The target was the transcriptional activator HlyU from Pseudomonadota, possibly a single domain of it.

Target sequence: MSLFSSIKSIFSSAPSSPKEPEILPSEEYQGFTITPAPIQEDGGYRVNGLITKGDRQHDFIRADMLPSSDSCGVEMVRKAKQMIDQQGDGIF

Starting minibinder: SKEELRELALKDLRVLRDMVKAFLFFGEISEEEAEEALKTIEEIKEEVESGRYSEKNPKKLMKLFKKYVPDKGDKAIEITQDIIDLIRNLEKQ

In silico complex, binder last:
């Protein structure tokens, strides 16, 4: 039950994007959890994901487009690691 | 070794937990559905940590992913199958 209370978030009845992201396996980095979530758009995938640490979360949104969900996920992880290296817990 | 199989199962459970949080964050499952999945993951974790290896809860988790995320859950289903396979190996030892 403590895990449930730590992940509660505010839902809107209508997400801002009409296409739901594809959730890919998470990866741990320096105590952060990076979960890629590419969004399929117009013949490609947009870089998107979630970075968490404990109860804190950061919605990783970029405009970059790549041809596959897997390549998009790899790029999201790479950029997330760079941001963590630069800002640490300051990303929250 | 048995310790290596146990640690692999625990790692897979952590990945699934974090994927469920992402499914919830992006609105692909409801809070109620996330609660059920996370509770099941925690039960599997407790069983693995205590040496009480059973396929019951991993198979329940598989059904939850197939029911709640049939189109977007393929990776979670694959990881859940890996956990089932790891638990079968742990039971044999």
């Amino acid at each position: 039950m403590s895990l449930f209370s730590s992940i509660k978030s505010i839902f809107s009845s209508a997400p801002s994007s009409p296409k739901e992201p594809e959730i890919l396996p998470s990866e741990e980095y320096q105590g952060f959890t990076i979960t890629p979530a590419p969004i399929q758009e117009d013949g490609g995938y947009r870089v998107n994901g979630l970075i968490t640490k404990g109860d804190r979360q950061h919605d990783f949104i970029r405009a970059d487009m790549l041809p596959s969900s897997d390549s998009c996920g790899v790029e999201m992880v790479r950029k997330a690691k760079q941001m963590i290296d630069q800002q640490g817990d300051g990303i929250f | 070794s048995k310790e290596e199989l146990r640690e692999l199962a625990l790692k897979d459970l952590r990945v699934l937990r974090d994927m469920v949080k992402a499914f919830l964050f992006f609105g692909e499952i409801s809070e109620e559905e996330a609660e059920e999945a996370l509770k099941t993951i925690e039960e599997i974790k407790e069983e693995v940590e205590s040496g009480r290896y059973s396929e019951k809860n991993p198979k329940k988790l598989m059904k939850l992913f197939k029911k709640y995320v049939p189109d977007k859950g393929d990776k979670a289903i694959e990881i859940t199958q890996d956990i089932i396979d790891l638990i079968r190996n742990l039971e044999k030892q």

All structures and effects described here were computed, and none was measured in an experiment.

## Round 1: L24I and E28W

Binder L24, in helix 1, had no stable target contact, while loop residue E28 lay against target P21, near the like-charged E20. With both swaps, the design scored far below the start, which remained the template (the running best). No reliable pose emerged to explain why.

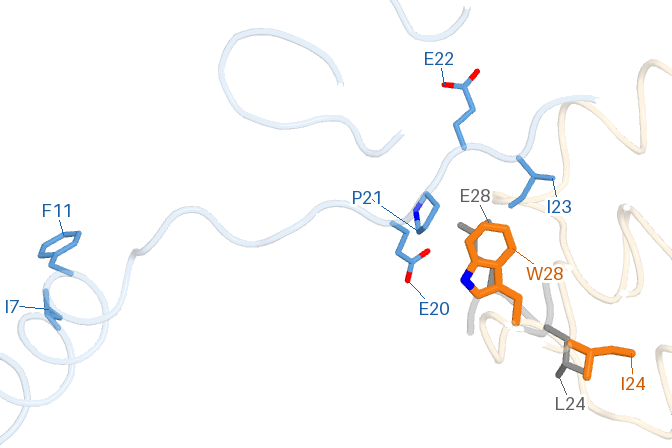
E28W and L24I near target I7, F11, E20 and P21, with old side chains gray, new ones orange and target residues blue. These views use one predicted model apiece and draw its polar contacts as dashes; the text follows the consensus of the predictions, so the two can differ.

## Round 2: K21L and F23Y

In binder helix 1, K21 had no lasting partner and F23 rested on target I23. Predicted affinity rose sharply, and this design became the template. L21 grazed target S6 and I10, Y23 kept the I23 contact, and binder D18 gained target S26. A less charged helix face may have suited the target's N-terminal stretch, but neither swap was tested alone.

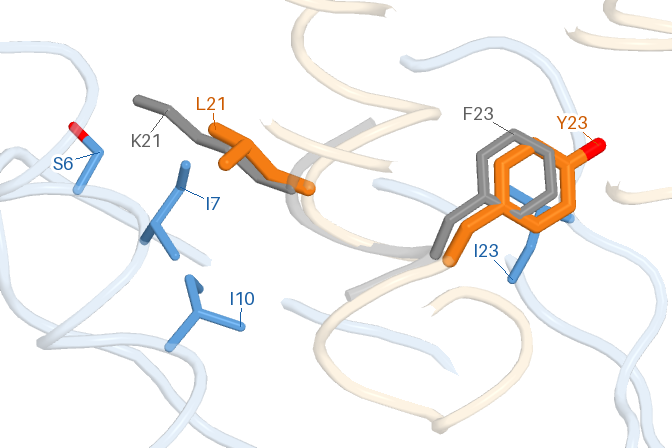
F23Y and K21L with target S6, I7, I10 and I23.

## Round 3: E28D

This swap shortened the binder's loop glutamate, which touched target E20 and P21. It was expected to hurt badly. The variant could not be placed with confidence; perhaps aspartate kept the unfavorable charge while offering less surface to the proline.

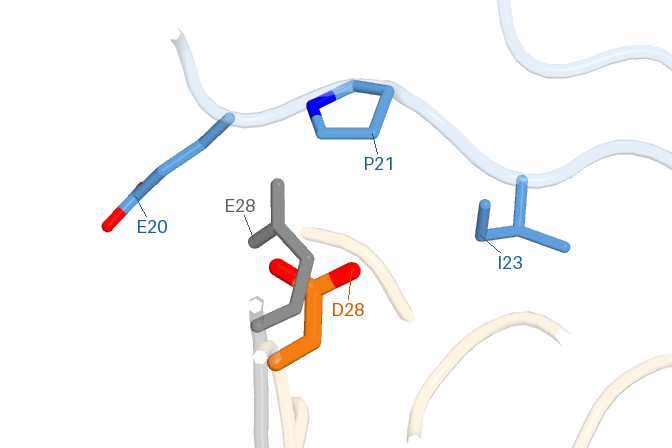
E28D beside target E20, P21 and I23.

## Round 4: E4R and F25R

Two arginines entered binder helix 1. E4 had no regular contact, whereas F25 sat among target I10, S13, A14, P15, L50, Q57 and D59. Predicted affinity fell steeply. R4 found no partner, and R25 formed a salt bridge with target D59 but otherwise kept only L50. The bridge probably could not repay the loss of such broad aromatic packing, though E4R may have contributed.

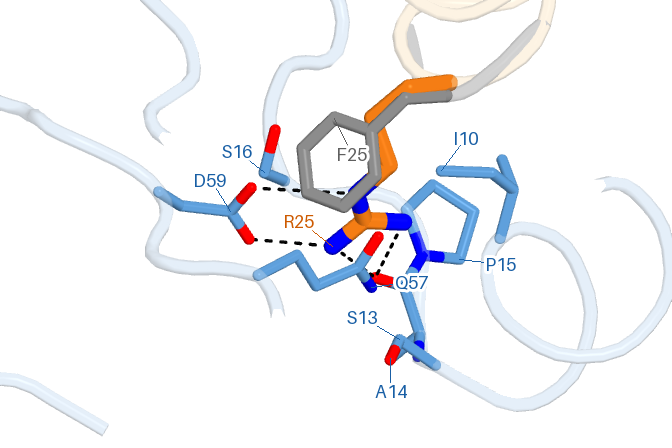
F25R among target I10, S13, A14, P15, Q57 and D59.

## Round 5: V15I, F25R and E28Y

Binder V15, in helix 1, touched target P25; F25 spanned the cluster around target I10 and L50; and E28 met target E20 and P21. The combination scored well below the template. I15 stayed on P25, R25 bridged to target D59, and Y28 hydrogen-bonded to the E20 and P21 backbone. Losses elsewhere may have outweighed these bonds: binder D18 gave up its hydrogen bond to target S26, and binder F26 left target N48 and G49.

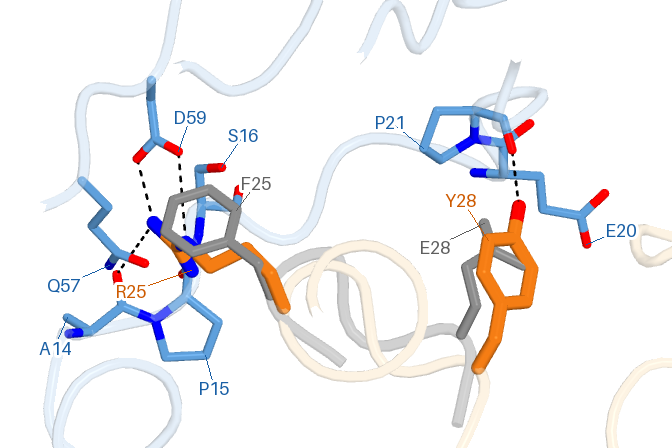
F25R and E28Y with target A14, P15, E20, P21 and D59.

## Round 6: K75W

K75, in binder helix 4, lay along target L24 and P25 and formed a salt bridge with D70. Tryptophan brought a large drop in predicted affinity. The binder adopted a different pose, with W75 against target R62 and D64, suggesting that a bulky neutral ring could not replace the slender, charged lysine.

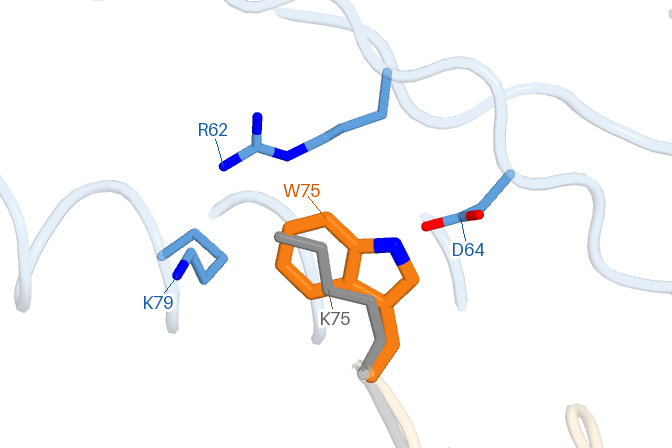
K75W near target R62, D64 and K79, with the old binder laid onto the new pose.

## Round 7: F25R and E28Y

These binder swaps returned without V15I, again replacing the ring near target I10 and L50 and the acid beside target E20 and P21. The pair scored far below the template. The D59 bridge and the tyrosine's hydrogen bonds reappeared, as did the losses at binder D18 and F26. V15I was therefore not needed for the drop in round 5.

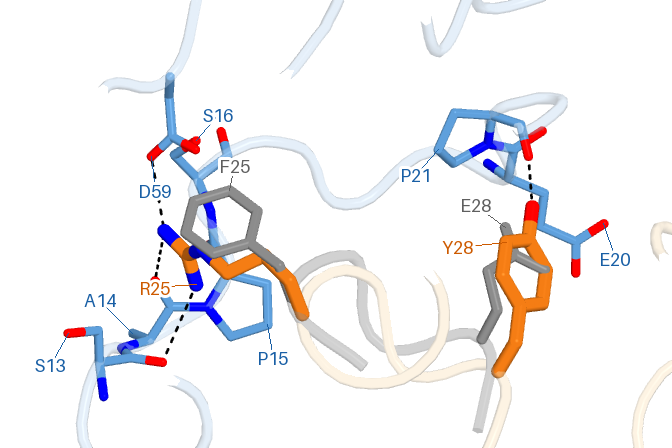
F25R and E28Y alongside target S13, A14, E20, P21 and D59.

## Round 8: L24F, F25L and E31Q

In the template, L24 touched target I7 and I10, F25 held its broad cluster, and E31 in helix 2 touched target I7. Together the swaps were expected to hurt considerably. The pose shifted, bringing binder F24, Q31 and more of helix 2 onto target F11. L25 made a backbone hydrogen bond with target S16 but retained only I10 and L50, so thinner packing was one plausible cause.

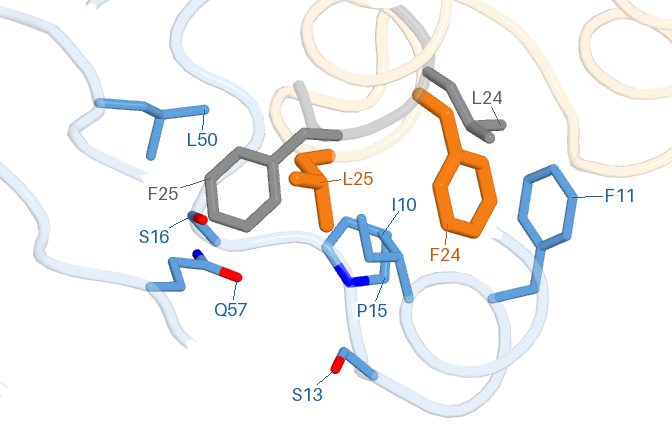
F25L and L24F with target I10, F11, S16 and L50.

## Round 9: A22I, F25Y and I79V

Binder A22, in helix 1, nestled against target I23 and T35, near F25 and its cluster, while I79 in helix 4 touched target P25. Predicted affinity fell a long way. In a different pose, I22 met target A37, I39 and their neighbors, Y25 moved to target F4, P21 and I23, and V79 lost contact. Crowding at position 22 may have displaced the binder, though this round could not isolate it.

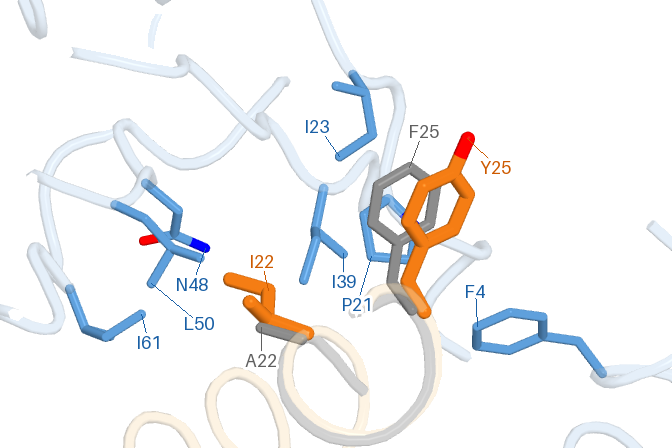
F25Y and A22I near target F4, P21, I23, I39 and L50, with the old binder laid onto the new pose.

## Round 10: D18G, E28Y and T80V

Binder D18, in helix 1, hydrogen-bonded to target S26 and touched T33, but sat near the target's acidic E28. The binder's own E28 touched target E20 and P21, and T80 in helix 4 had no stable partner. The variant scored above the template and replaced it.

The G18 backbone hydrogen-bonded to target T35, and those of binder V15 and M19 to target S26. Y28 covered target E20, P21 and I23 and bonded to the P21 backbone. V80 stayed unengaged, and binder F26 lost target N48 and L50. A closer helix and less charge repulsion were likely reasons, with no single swap proven responsible.

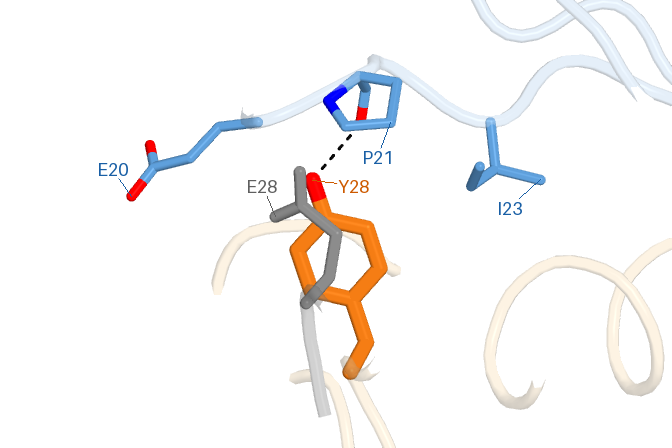
E28Y against target E20, P21 and I23.

## Round 11: Y23R, F26L and E31K

In binder helix 1, Y23 touched target I23, and F26 touched P21, I23 and A37; E31 in helix 2 now had no lasting contact. The result scored far lower than the template. The binder docked differently, with R23 bridging to target D59, L26 on target I23, T35 and L50, and K31 by the target's N-terminus. Removing both rings may have loosened the hold around I23.

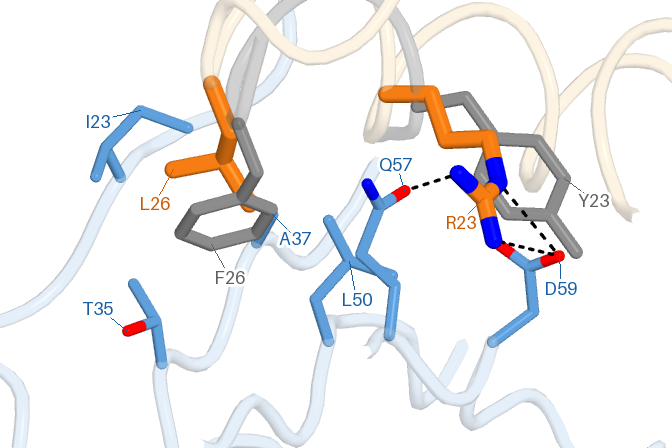
F26L and Y23R near target I23, T35, L50 and D59, with the old binder laid onto the new pose.

## Round 12: F25R

In the current template, binder F25 touched only target L50 and D59. Swapping it alone was expected to help, and R25 was carried forward. Arginine kept the L50 contact and added a salt bridge to D59. Earlier designs with this swap had sacrificed extensive packing; here there was apparently little left to lose, so the charge pair could pay off.

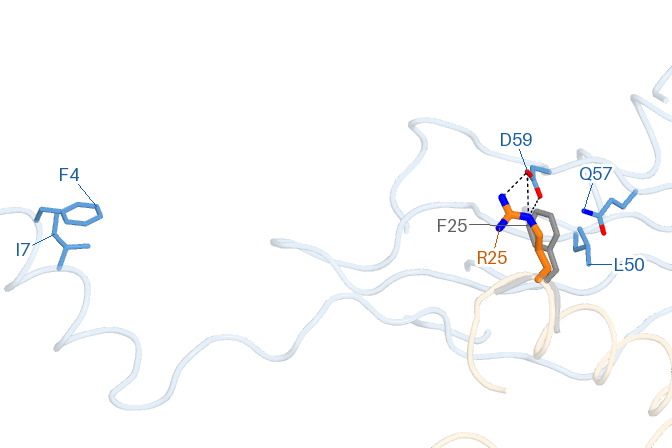
F25R with target L50, Q57 and D59.

## Round 13: Y23H, R25G and F26Y

Binder Y23 and F26 flanked target I23, and R25 engaged target L50 and D59. Predicted affinity dropped sharply. H23 kept its contact and Y26 added hydrogen bonds to target N48 and G49, but G25 only brushed target L50 and Q57. Losing the salt bridge, along with the backbone bonds of binder V15 and G18, probably outweighed the gains.

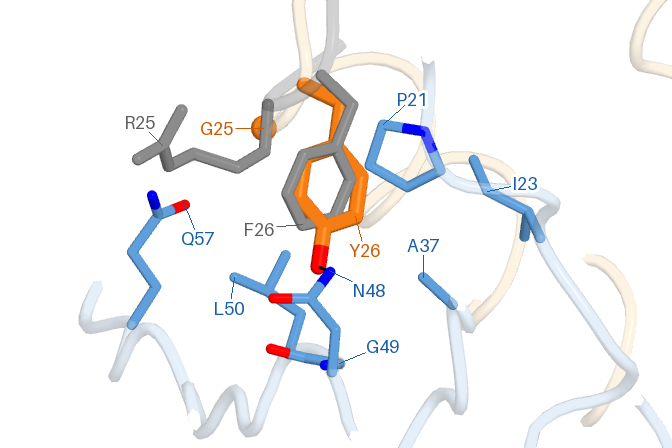
F26Y and R25G among target I23, N48, G49, L50 and Q57.

## Round 14: A22L

This swap enlarged the binder alanine facing target I23 and T35. It scored far below the template and gave no dependable pose. As with isoleucine in round 9, the space seemed too tight for a larger side chain.

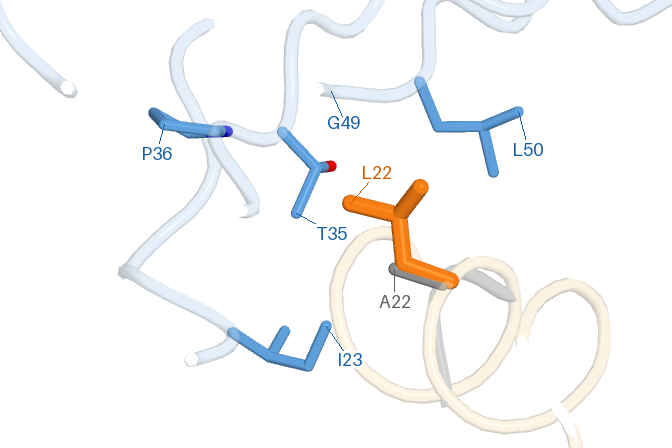
A22L near target I23, T35 and L50, with the variant laid onto the earlier design's pose.

## Round 15: G18A

A methyl group was added to binder G18, whose backbone bonded to target T35. Predicted affinity fell. A18 touched target T33, but the T35 bond vanished, as did the bonds from binder V15 and M19 to target S26. Even one methyl apparently held the helix away.

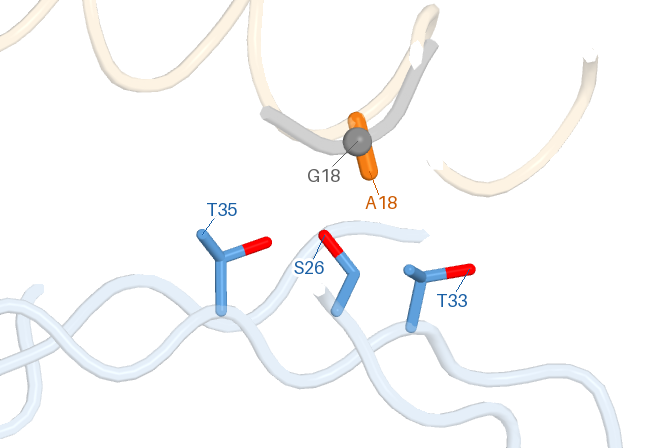
G18A beside target S26, T33 and T35.

## Round 16: G18L and M19S

Binder G18 bonded to target T35, while its neighbor M19 covered target I23, L24 and P25 and bonded to S26. The pair was expected to hurt greatly. No trustworthy pose resulted, so added bulk at 18 and lost hydrophobic surface at 19 remained only possible causes.

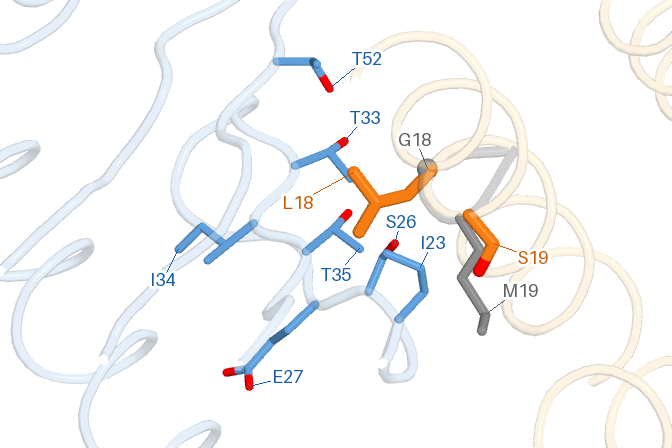
G18L and M19S near target I23, S26, T33 and T35, with the variant laid onto the earlier design's pose.

## Round 17: A22V, R25L and Y28W

Binder A22 faced target I23 and T35, R25 paired with target D59, and Y28 bonded to target P21. This variant scored well below the template. Its placement was uncertain, leaving no contacts to interpret, but valine may have crowded the interface, and the salt-bridging charge and tyrosine hydroxyl were both gone.

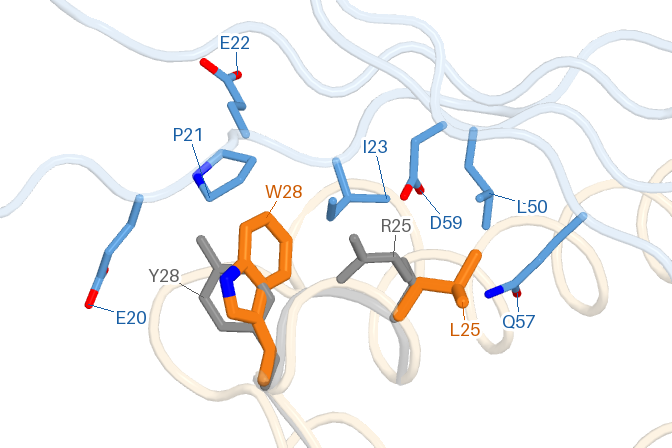
R25L and Y28W near target E20, P21, L50 and D59, with the variant laid onto the earlier design's pose.

## Round 18: G18S

Serine replaced the binder glycine next to target T35. Predicted affinity fell steeply. Like alanine, S18 touched target T33 while the backbone bonds to target T35 and S26 disappeared. A new salt bridge from binder K72 to target E22 did not compensate, suggesting that close approach mattered more.

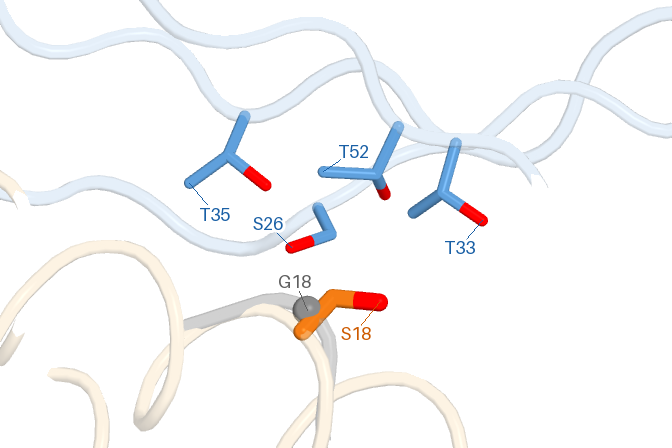
G18S with target S26, T33, T35 and T52.

## The final design and what the target favored

The best design came from round 12 and scored far above the start, with a confidently predicted interface. It carried D18G, K21L, F23Y, F25R, E28Y and T80V.

Final sequence: SKEELRELALKDLRVLRGMVLAYLRFGYISEEEAEEALKTIEEIKEEVESGRYSEKNPKKLMKLFKKYVPDKGDKAIEIVQDIIDLIRNLEKQ

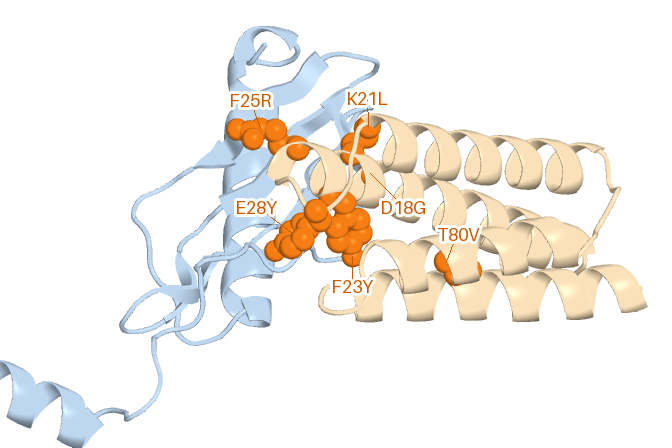
The final complex, with the target pale blue, the binder pale orange and side chains that differ from the start as orange spheres.

The predictions favored a binder whose helix 1 lay close to the target, with glycine at 18 and alanine at 22 facing target T35. Around them, nonpolar V15, M19 and I79, aromatic Y23, F26 and Y28, and the long chain of K75 covered the target loop from E20 to S26. Binder L21 touched target T52, and R14 and R25 paired with target E28 and D59, although arginine at 25 helped only on a template where phenylalanine there had few contacts.

The predictions disfavored even small side chains at binder position 18, bulk at 22, aspartate at 28 and tryptophan at 75. Combinations that put tryptophan at 28 or replaced both Y23 and F26 also fared poorly, as did those that gained new bonds at the expense of existing ones to target S26 and T35.